# A nanobody against a Bacteroidota cupin protein

The target is a cupin domain-containing protein from Bacteroidota, and the sequence used here may represent a single domain of it.

Target sequence: MDIELKDVPTKELIPGFHGKMIHTPKSTIAYWEVEAGSEIPEHSHYHEQIMQVTEGEFELTVDGVSRVYGPGTVVYLEPHIKHGGKALTPCKITDIFCPPREEYQ

Starting nanobody: QVQLVESGGGLVQPGRSLRLSCAASGYTISDELMAWYRQAPGKQRELVASIDHDGTINYADSVKGRFTISRDNGKNTVYLQMNSLKPEDTAVYYCNVILGGYWGQGTQVTVSS

Predicted starting complex, target first:
Amino acid sequence: MDIELKDVPTKELIPGFHGKMIHTPKSTIAYWEVEAGSEIPEHSHYHEQIMQVTEGEFELTVDGVSRVYGPGTVVYLEPHIKHGGKALTPCKITDIFCPPREEYQ
Amino acid sequence: QVQLVESGGGLVQPGRSLRLSCAASGYTISDELMAWYRQAPGKQRELVASIDHDGTINYADSVKGRFTISRDNGKNTVYLQMNSLKPEDTAVYYCNVILGGYWGQGTQVTVSS
Repeated sequence: MDIELKDVPTKELIPGFHGKMIHTPKSTIAYWEVEAGSEIPEHSHYHEQIMQVTEGEFELTVDGVSRVYGPGTVVYLEPHIKHGGKALTPCKITDIFCPPREEYQ
Repeated sequence: QVQLVESGGGLVQPGRSLRLSCAASGYTISDELMAWYRQAPGKQRELVASIDHDGTINYADSVKGRFTISRDNGKNTVYLQMNSLKPEDTAVYYCNVILGGYWGQGTQVTVSS
């Protein structure tokens, strides 16, 4: 089974975050296109999260510590860890969540 | 049917205070990341404040020390106390459930002498 991303609908869950979501029984993959200056405030959730910035520069804050990420780094966010961020440029970001994030469905 | 209803906006003089309320129905907000956004004419909608389920709070730099976000889960309501209002705070203020994607219709705040 394969999926063509061009056929996946885009959802704007918060201003400037445009995501395509793929759900499996055990995971969610989100492909984000993020407008420069867009923010997600610091929050937590029970899902573990793997984040990659594949294009652009994104400032991620984890437990109050901020770092700027770009292509080439994989960020692991353990369950319940507080995190938030801001796109410093237009960004493409891939997130993987386990278990699935039903609210994205 | 989910509804978020903002109230408490109005016309006030600089230096005065307003308290905005966002009452949710059809949806329980106690486990949600709740936010206030604002949009001034000709501007992009910007995050003002947020409050997560565990009480974690974020503020925009432009409002720190002047605005206070709070929640009353028993009333299924989020508040924004806005003190020391400035003309640049003039905007439509929107309540939002960030990861749920729900928005209210907005309440106008106008700060003018």

Numbering runs sequentially along each chain and follows no antibody scheme. All structures and binding outcomes here are computational estimates, and none has been measured.

The site combines the target's Glu12 to Pro15 loop, the stretch from Glu39 to Ser44, Lys82, and the partly helical tail from Arg101 to Tyr104. The starting binder lays CDR2 along target Pro41, His43, Ser44 and Lys82, while CDR3 meets Ile14, Pro41 and Tyr104. Each variant is built on, and compared with, the best design so far, called the reference.

## The CDR2 and CDR3 footprints

Engineered into the starting design, S50D is predicted to loosen binding sharply. The binder's Ser50, in CDR2, sits against target Pro41, and with aspartate there the complex cannot be placed reliably. A charge pressed against the nonpolar proline ring is a likely cause.

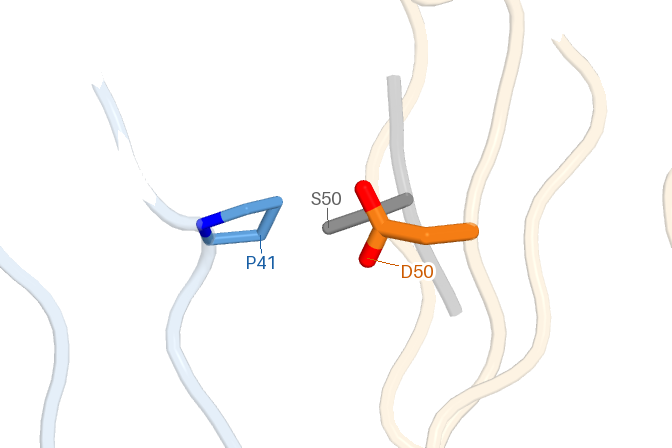
S50D beside target Pro41, with the old side chain in gray, the new one in orange and target residues in blue. Dashes in these pictures mark polar contacts in a single prediction; the text goes by what most predictions agree on, which may be fewer bonds.

Carrying T56H/G100R, the binder improves in predicted binding. In CDR2, Thr56 hydrogen-bonds to target Lys82, whereas histidine lies against both Lys82 and Glu42 and hydrogen-bonds to the latter. In CDR3, Gly100 has no steady partner, but arginine reaches target Glu103. Either could account for the gain, and both enter the reference.

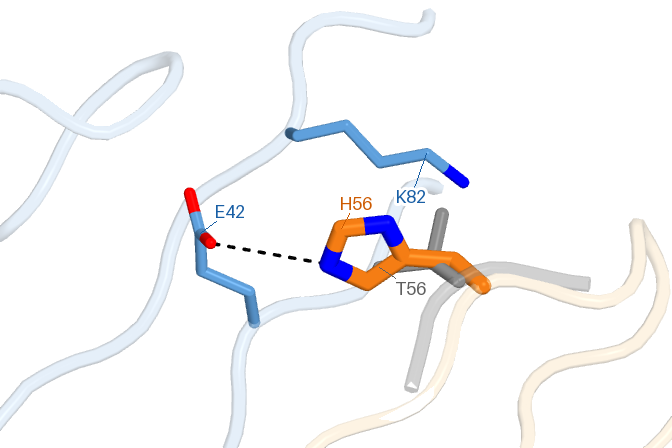
T56H with target Glu42 and Lys82.

The modelled interaction with the I98G/L99P variant suffers badly. Ile98 in CDR3 covers target Ile14 and Pro41, while glycine only grazes Leu13. Proline at 99 touches target Glu103 and Tyr104 but gives up leucine's Ile14 contact and its backbone hydrogen bond to Leu13. Lost nonpolar cover and lost backbone pairing may both matter.

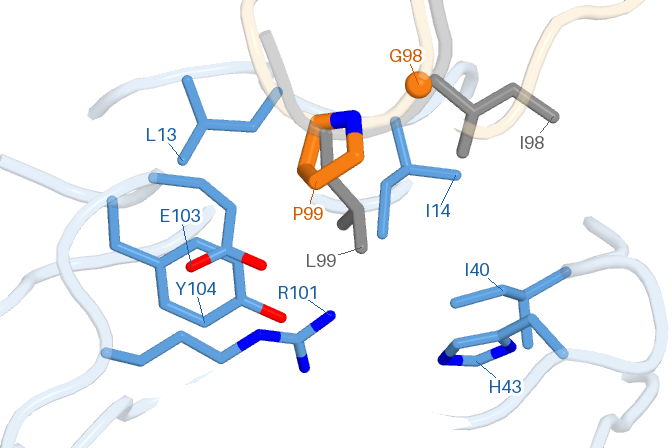
I98G/L99P among target Leu13, Ile14, Ile40 and Tyr104.

## Around target His43 and Ser44

For H53R, the computed verdict is much weaker binding. The reference's His53, in CDR2, only brushes target Ser44, yet arginine leaves no dependable binding arrangement. So light a contact does not explain a loss this large.

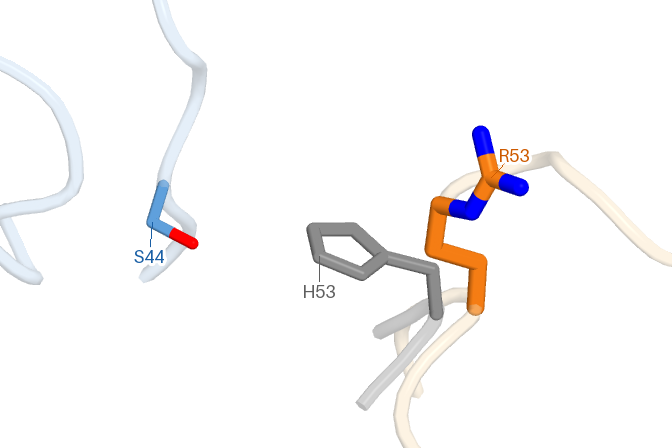
H53R next to target Ser44.

Where L33M/S50T is made, predicted affinity falls steeply. The binder's Leu33, in CDR1, rests on target His43 and its Ser50 on Pro41, and the variant has no trustworthy docked position. A longer chain at 33 or an added methyl at 50 could disturb a close fit.

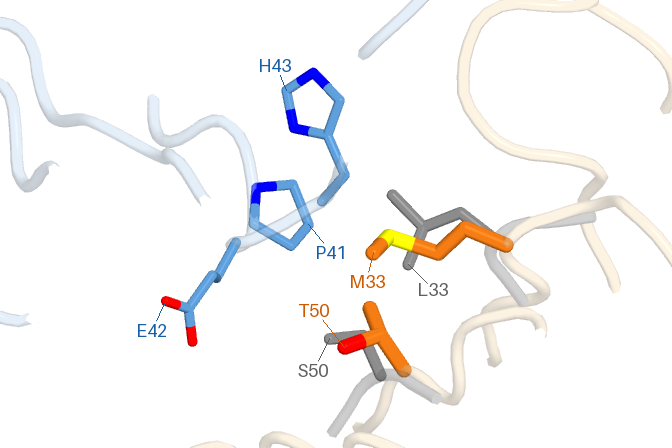
L33M/S50T facing target Pro41, Glu42 and His43.

The expected affinity of D52S/R100A comes out far behind the reference. Asp52 in CDR2 lies against target His43 and hydrogen-bonds to the Ser44 backbone. The variant docks differently, with Ser52 on target Pro15 and Ala100, now away from Glu103, skimming Ser44, His45 and Arg101. The original residues may help set the orientation, though their roles are not separated.

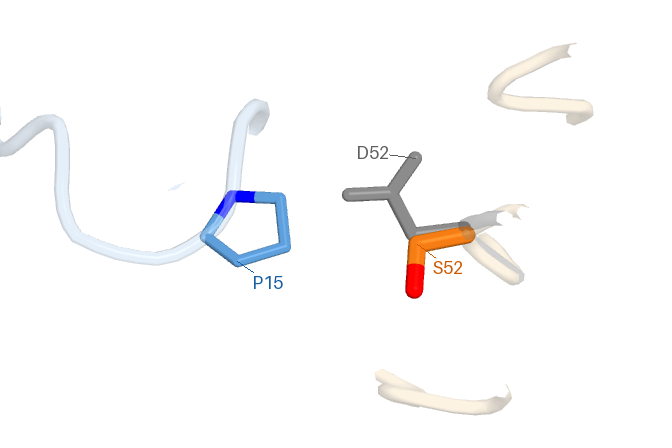
D52S near target Pro15, with the earlier binder overlaid on the variant's pose.

## The rim near target Glu103 and Lys82

Introducing R100E/G101M loosens predicted binding. Glutamate at 100 keeps only faint contact with target Leu13 and Glu103, and may be repelled by the latter. Methionine at 101 settles against target Glu12 and Leu13, where glycine hardly reaches, but the pair is still a net loss.

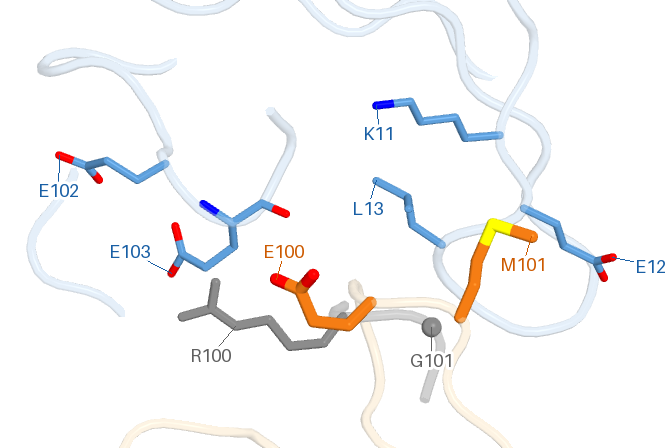
R100E/G101M with target Glu12, Leu13, Glu102 and Glu103.

With H56E, the binder is severely impaired in modelled binding, and no reliable complex emerges. The edit removes the ring that lies against target Glu42 and Lys82 and hydrogen-bonds to Glu42. Glutamate might seem a partner for the lysine, but repulsion from Glu42 plausibly dominates.

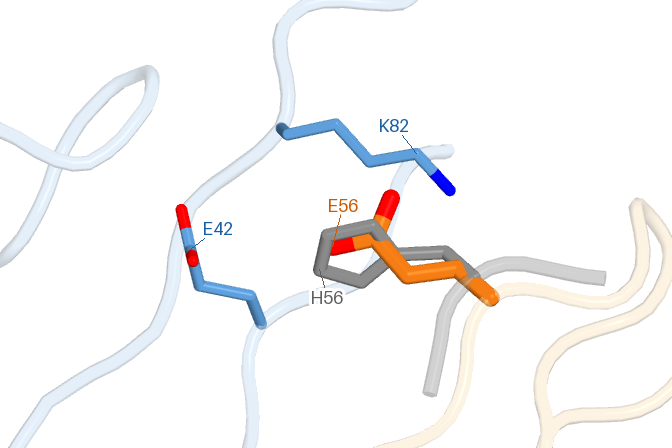
H56E beside target Glu42 and Lys82.

## Binder position 99 and the CDR2 edge

The predicted interaction benefits from L99F. Phenylalanine keeps leucine's backbone hydrogen bond to target Leu13 and its contacts with Ile14 and Tyr104, and extends to Ile40, His43 and Glu103. The larger ring appears to fill space that leucine leaves open. Phe99 joins the reference.

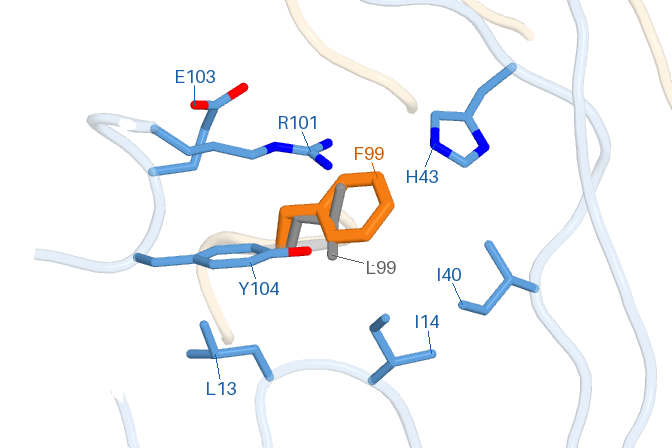
L99F among target Leu13, Ile14, Ile40, His43, Glu103 and Tyr104.

The computed verdict on H53L/F99M is a large drop in binding. Leucine at 53 brushes target Ser44 much as histidine does, and methionine retains phenylalanine's contacts except Glu103. Binder Ile98 gains target Ile14, but His56 loses its hydrogen bond to target Glu42 and Asn58 stops resting against that residue. The CDR2 edge may have loosened, though neither edit can be singled out.

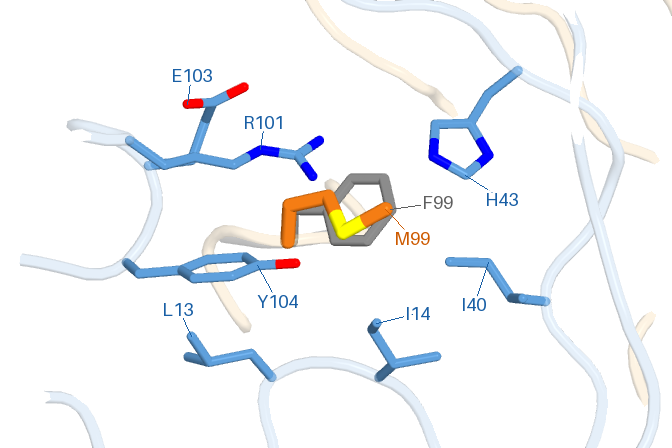
F99M with target Ile14, Ile40, His43, Glu103 and Tyr104.

With N58K/R100K in place, expected affinity slips a long way. Asn58 in CDR2 lies on target Pro41 and Glu42 and hydrogen-bonds to the Glu42 backbone, while lysine scarcely meets Glu42. Lys100 still reaches target Glu103. Binder Asp52 loses target His43 and Ser44, and Asp54 loses its salt bridge to Lys82. New framework hydrogen bonds to the backbone of target Ala36 and Glu39, and a contact from binder Leu33 to Pro41, apparently cannot compensate.

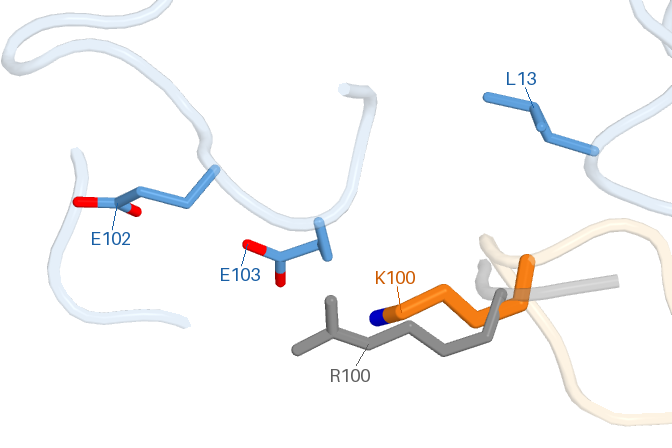
R100K near target Leu13, Glu102 and Glu103.

## The face over target Pro41

S50T/D52Q comes out far behind the reference in predicted affinity, without a credible docked arrangement. Threonine adds bulk against target Pro41, and glutamine replaces the short carboxylate that meets His43 and the Ser44 backbone. Either change could upset the spacing of CDR2.

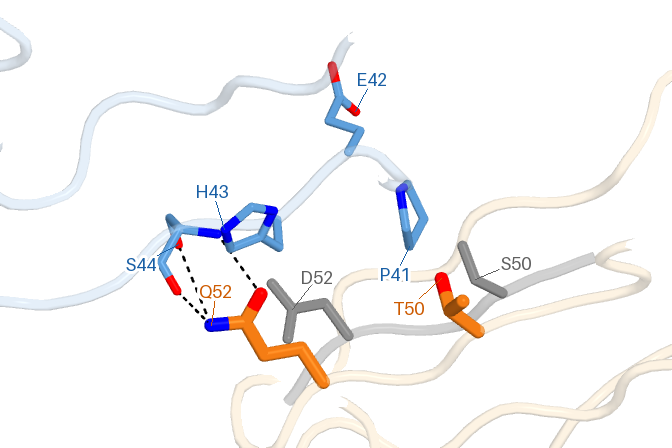
S50T/D52Q along target Pro41, Glu42, His43 and Ser44.

Built into the reference, I98R greatly weakens modelled binding. Ile98 rests on target Pro41, and with arginine the binder finds no dependable position. A long, charged side chain probably fits poorly on this nonpolar patch, even with target Glu39 nearby.

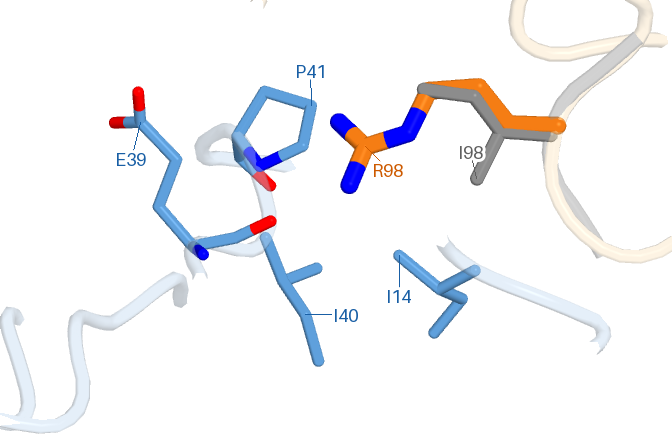
I98R near target Ile14, Glu39, Ile40 and Pro41, with the variant overlaid on the reference pose.

Carrying S50M, the binder is heavily impaired in predicted binding, and its placement becomes uncertain. Methionine should suit target Pro41 chemically, so charge alone cannot explain this position. Aspartate, threonine and methionine are all larger than serine, which suggests a shortage of room.

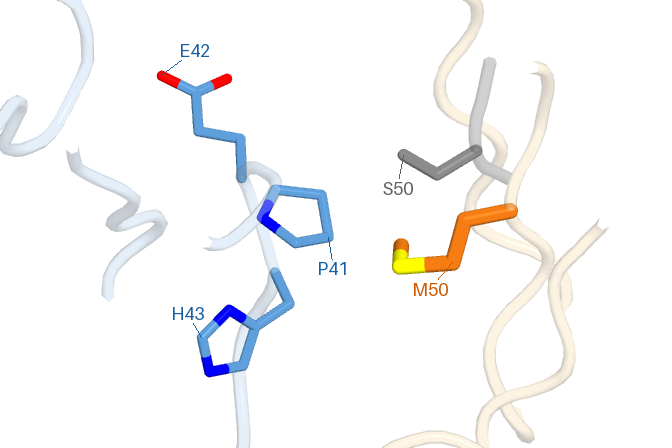
S50M facing target Pro41, Glu42 and His43.

The computed interaction suffers with N58S/R100P. Serine loses asparagine's hydrogen bond to the target's Glu42 backbone and only skims Pro41 and Glu42, while proline keeps just a trace of contact with Leu13 and Glu103. Binder His56 also loses its hydrogen bond to Glu42, and Phe99 its backbone bond to Leu13. Both loops seem to lose their hold.

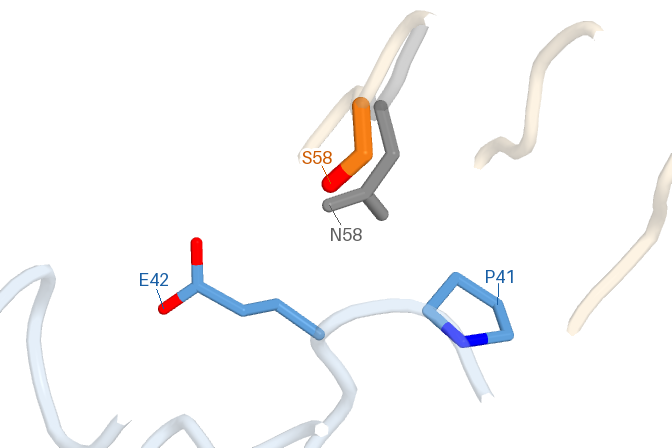
N58S beside target Pro41 and Glu42.

## CDR3 and the target's tail

For R100G, the predicted verdict is weaker binding. Glycine gives up target Glu103 and only grazes Leu13, although binder Ile98 picks up Ile14. This lone reversion shows that Arg100 contributes in its own right, plausibly through its reach and positive charge near the acidic helix.

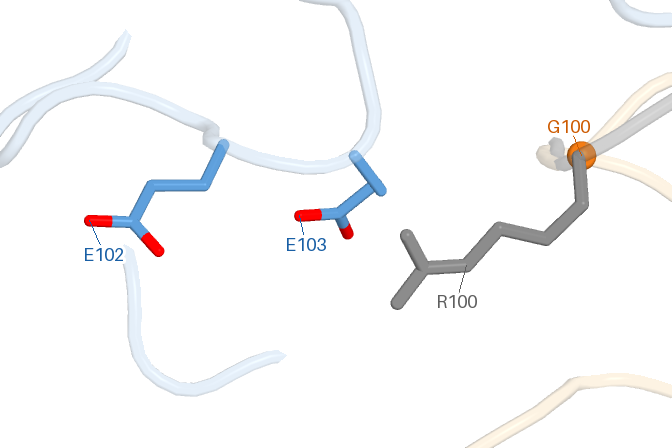
R100G near target Glu102 and Glu103.

Where E32D/F99D is made, predicted affinity climbs. Position 32, in CDR1, has no steady target contact before or after. Aspartate at 99 sheds the ring's contacts with target Ile40, His43 and Glu103 but keeps Ile14, Tyr104 and the Leu13 backbone bond. It adds a salt bridge to target Arg101 and a hydrogen bond to Tyr104. Binder Ile98 now also covers target Ile14 and Ile40, and Leu33 reaches Pro41. The contacts point to Asp99, although it is not tested alone, and both edits carry forward.

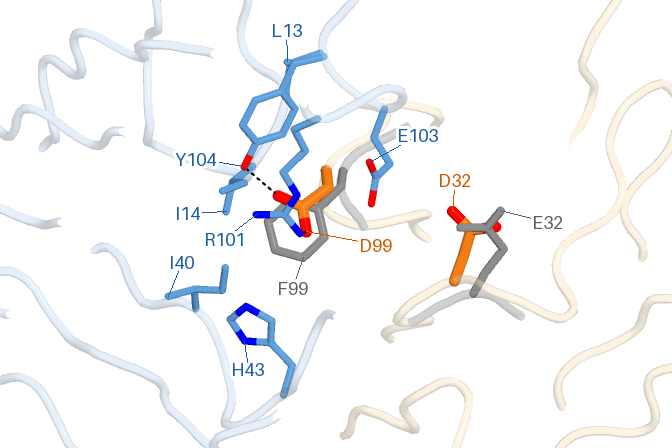
E32D/F99D, with target Leu13, Ile14, Arg101 and Tyr104 drawn.

The modelled affinity of H53Y/N96L comes out behind the reference. His53 now hydrogen-bonds to the target's Ser44 backbone, and tyrosine also bonds to Ser44. Leucine at 96, in CDR3, sits more fully on target Pro15 than asparagine does, and the framework gains hydrogen bonds to the backbone of target Ala36 and Glu39. These contacts do not account for the decline.

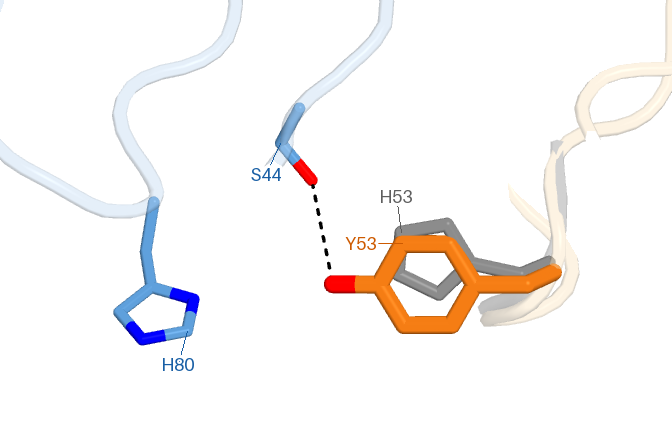
H53Y with target Ser44 and His80.

Engineered into the reference, D99L/R100P is predicted to loosen binding substantially. Leucine keeps the backbone bond to target Leu13 and lies against Leu13, Ile14 and Tyr104, but forfeits the Arg101 salt bridge and the Tyr104 hydrogen bond. Proline all but releases target Glu103. Binder Leu47 also loses target Glu39, and Ile98 loses Ile40. Removing both charged partners of the tail is a likely cause.

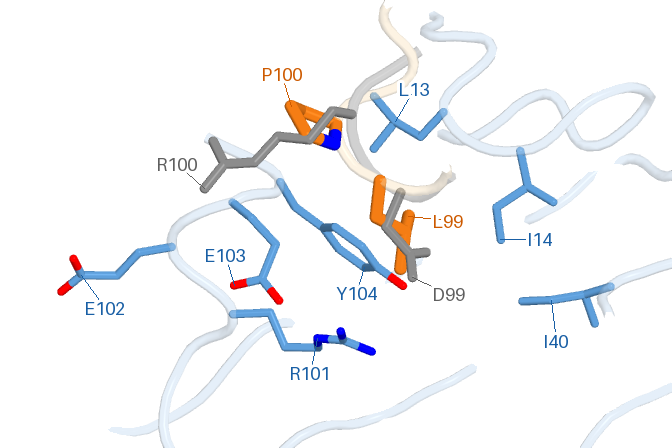
D99L/R100P among target Leu13, Ile14, Arg101, Glu103 and Tyr104.

## The resulting complex

The best design carries E32D/T56H/L99D/G100R relative to the start. Its predicted binding is far better, and its interface is modelled with confidence.

Final sequence: QVQLVESGGGLVQPGRSLRLSCAASGYTISDDLMAWYRQAPGKQRELVASIDHDGHINYADSVKGRFTISRDNGKNTVYLQMNSLKPEDTAVYYCNVIDRGYWGQGTQVTVSS

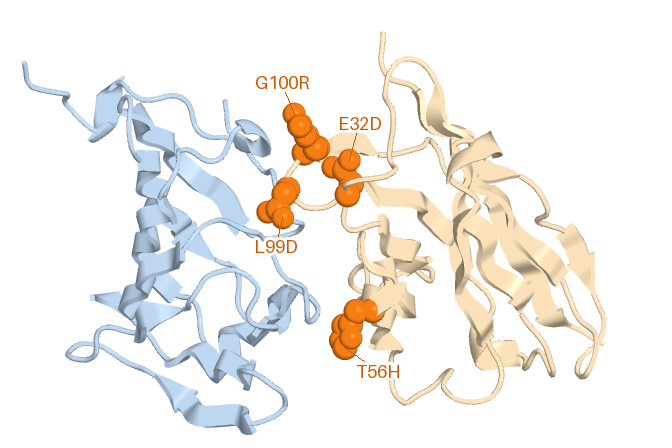
The final complex, with the target in pale blue, the binder in pale orange and side chains that differ from the start as orange spheres.

## What the predictions favor at this site

Over target Pro41, the predictions favor a close fit, with a small serine at binder position 50 and a nonpolar isoleucine at 98, which also covers target Ile14 and Ile40. The binder's Leu33 and Leu47 complete this patch, while its Tyr37 and Trp103 meet target Pro15.

Along CDR2, they favor keeping Asp52 and His53 at target Ser44, Asp54 at Lys82, and His56 and Asn58 at Glu42. Of these, only positions 53 and 56 are tested singly, and 54 is never varied.

In CDR3, they favor backbone pairing with target Leu13 and side chains matched to the target's tail. Position 99 can use an aromatic ring to fill space or, in the best design, an aspartate to engage target Arg101 and Tyr104. Position 100 does best with arginine against target Glu103.

The clearest things to avoid are extra bulk at binder position 50, arginine at 53 or 98, and glutamate at 56. Every variant with proline at 99 or 100 also loses predicted affinity, though always alongside another edit.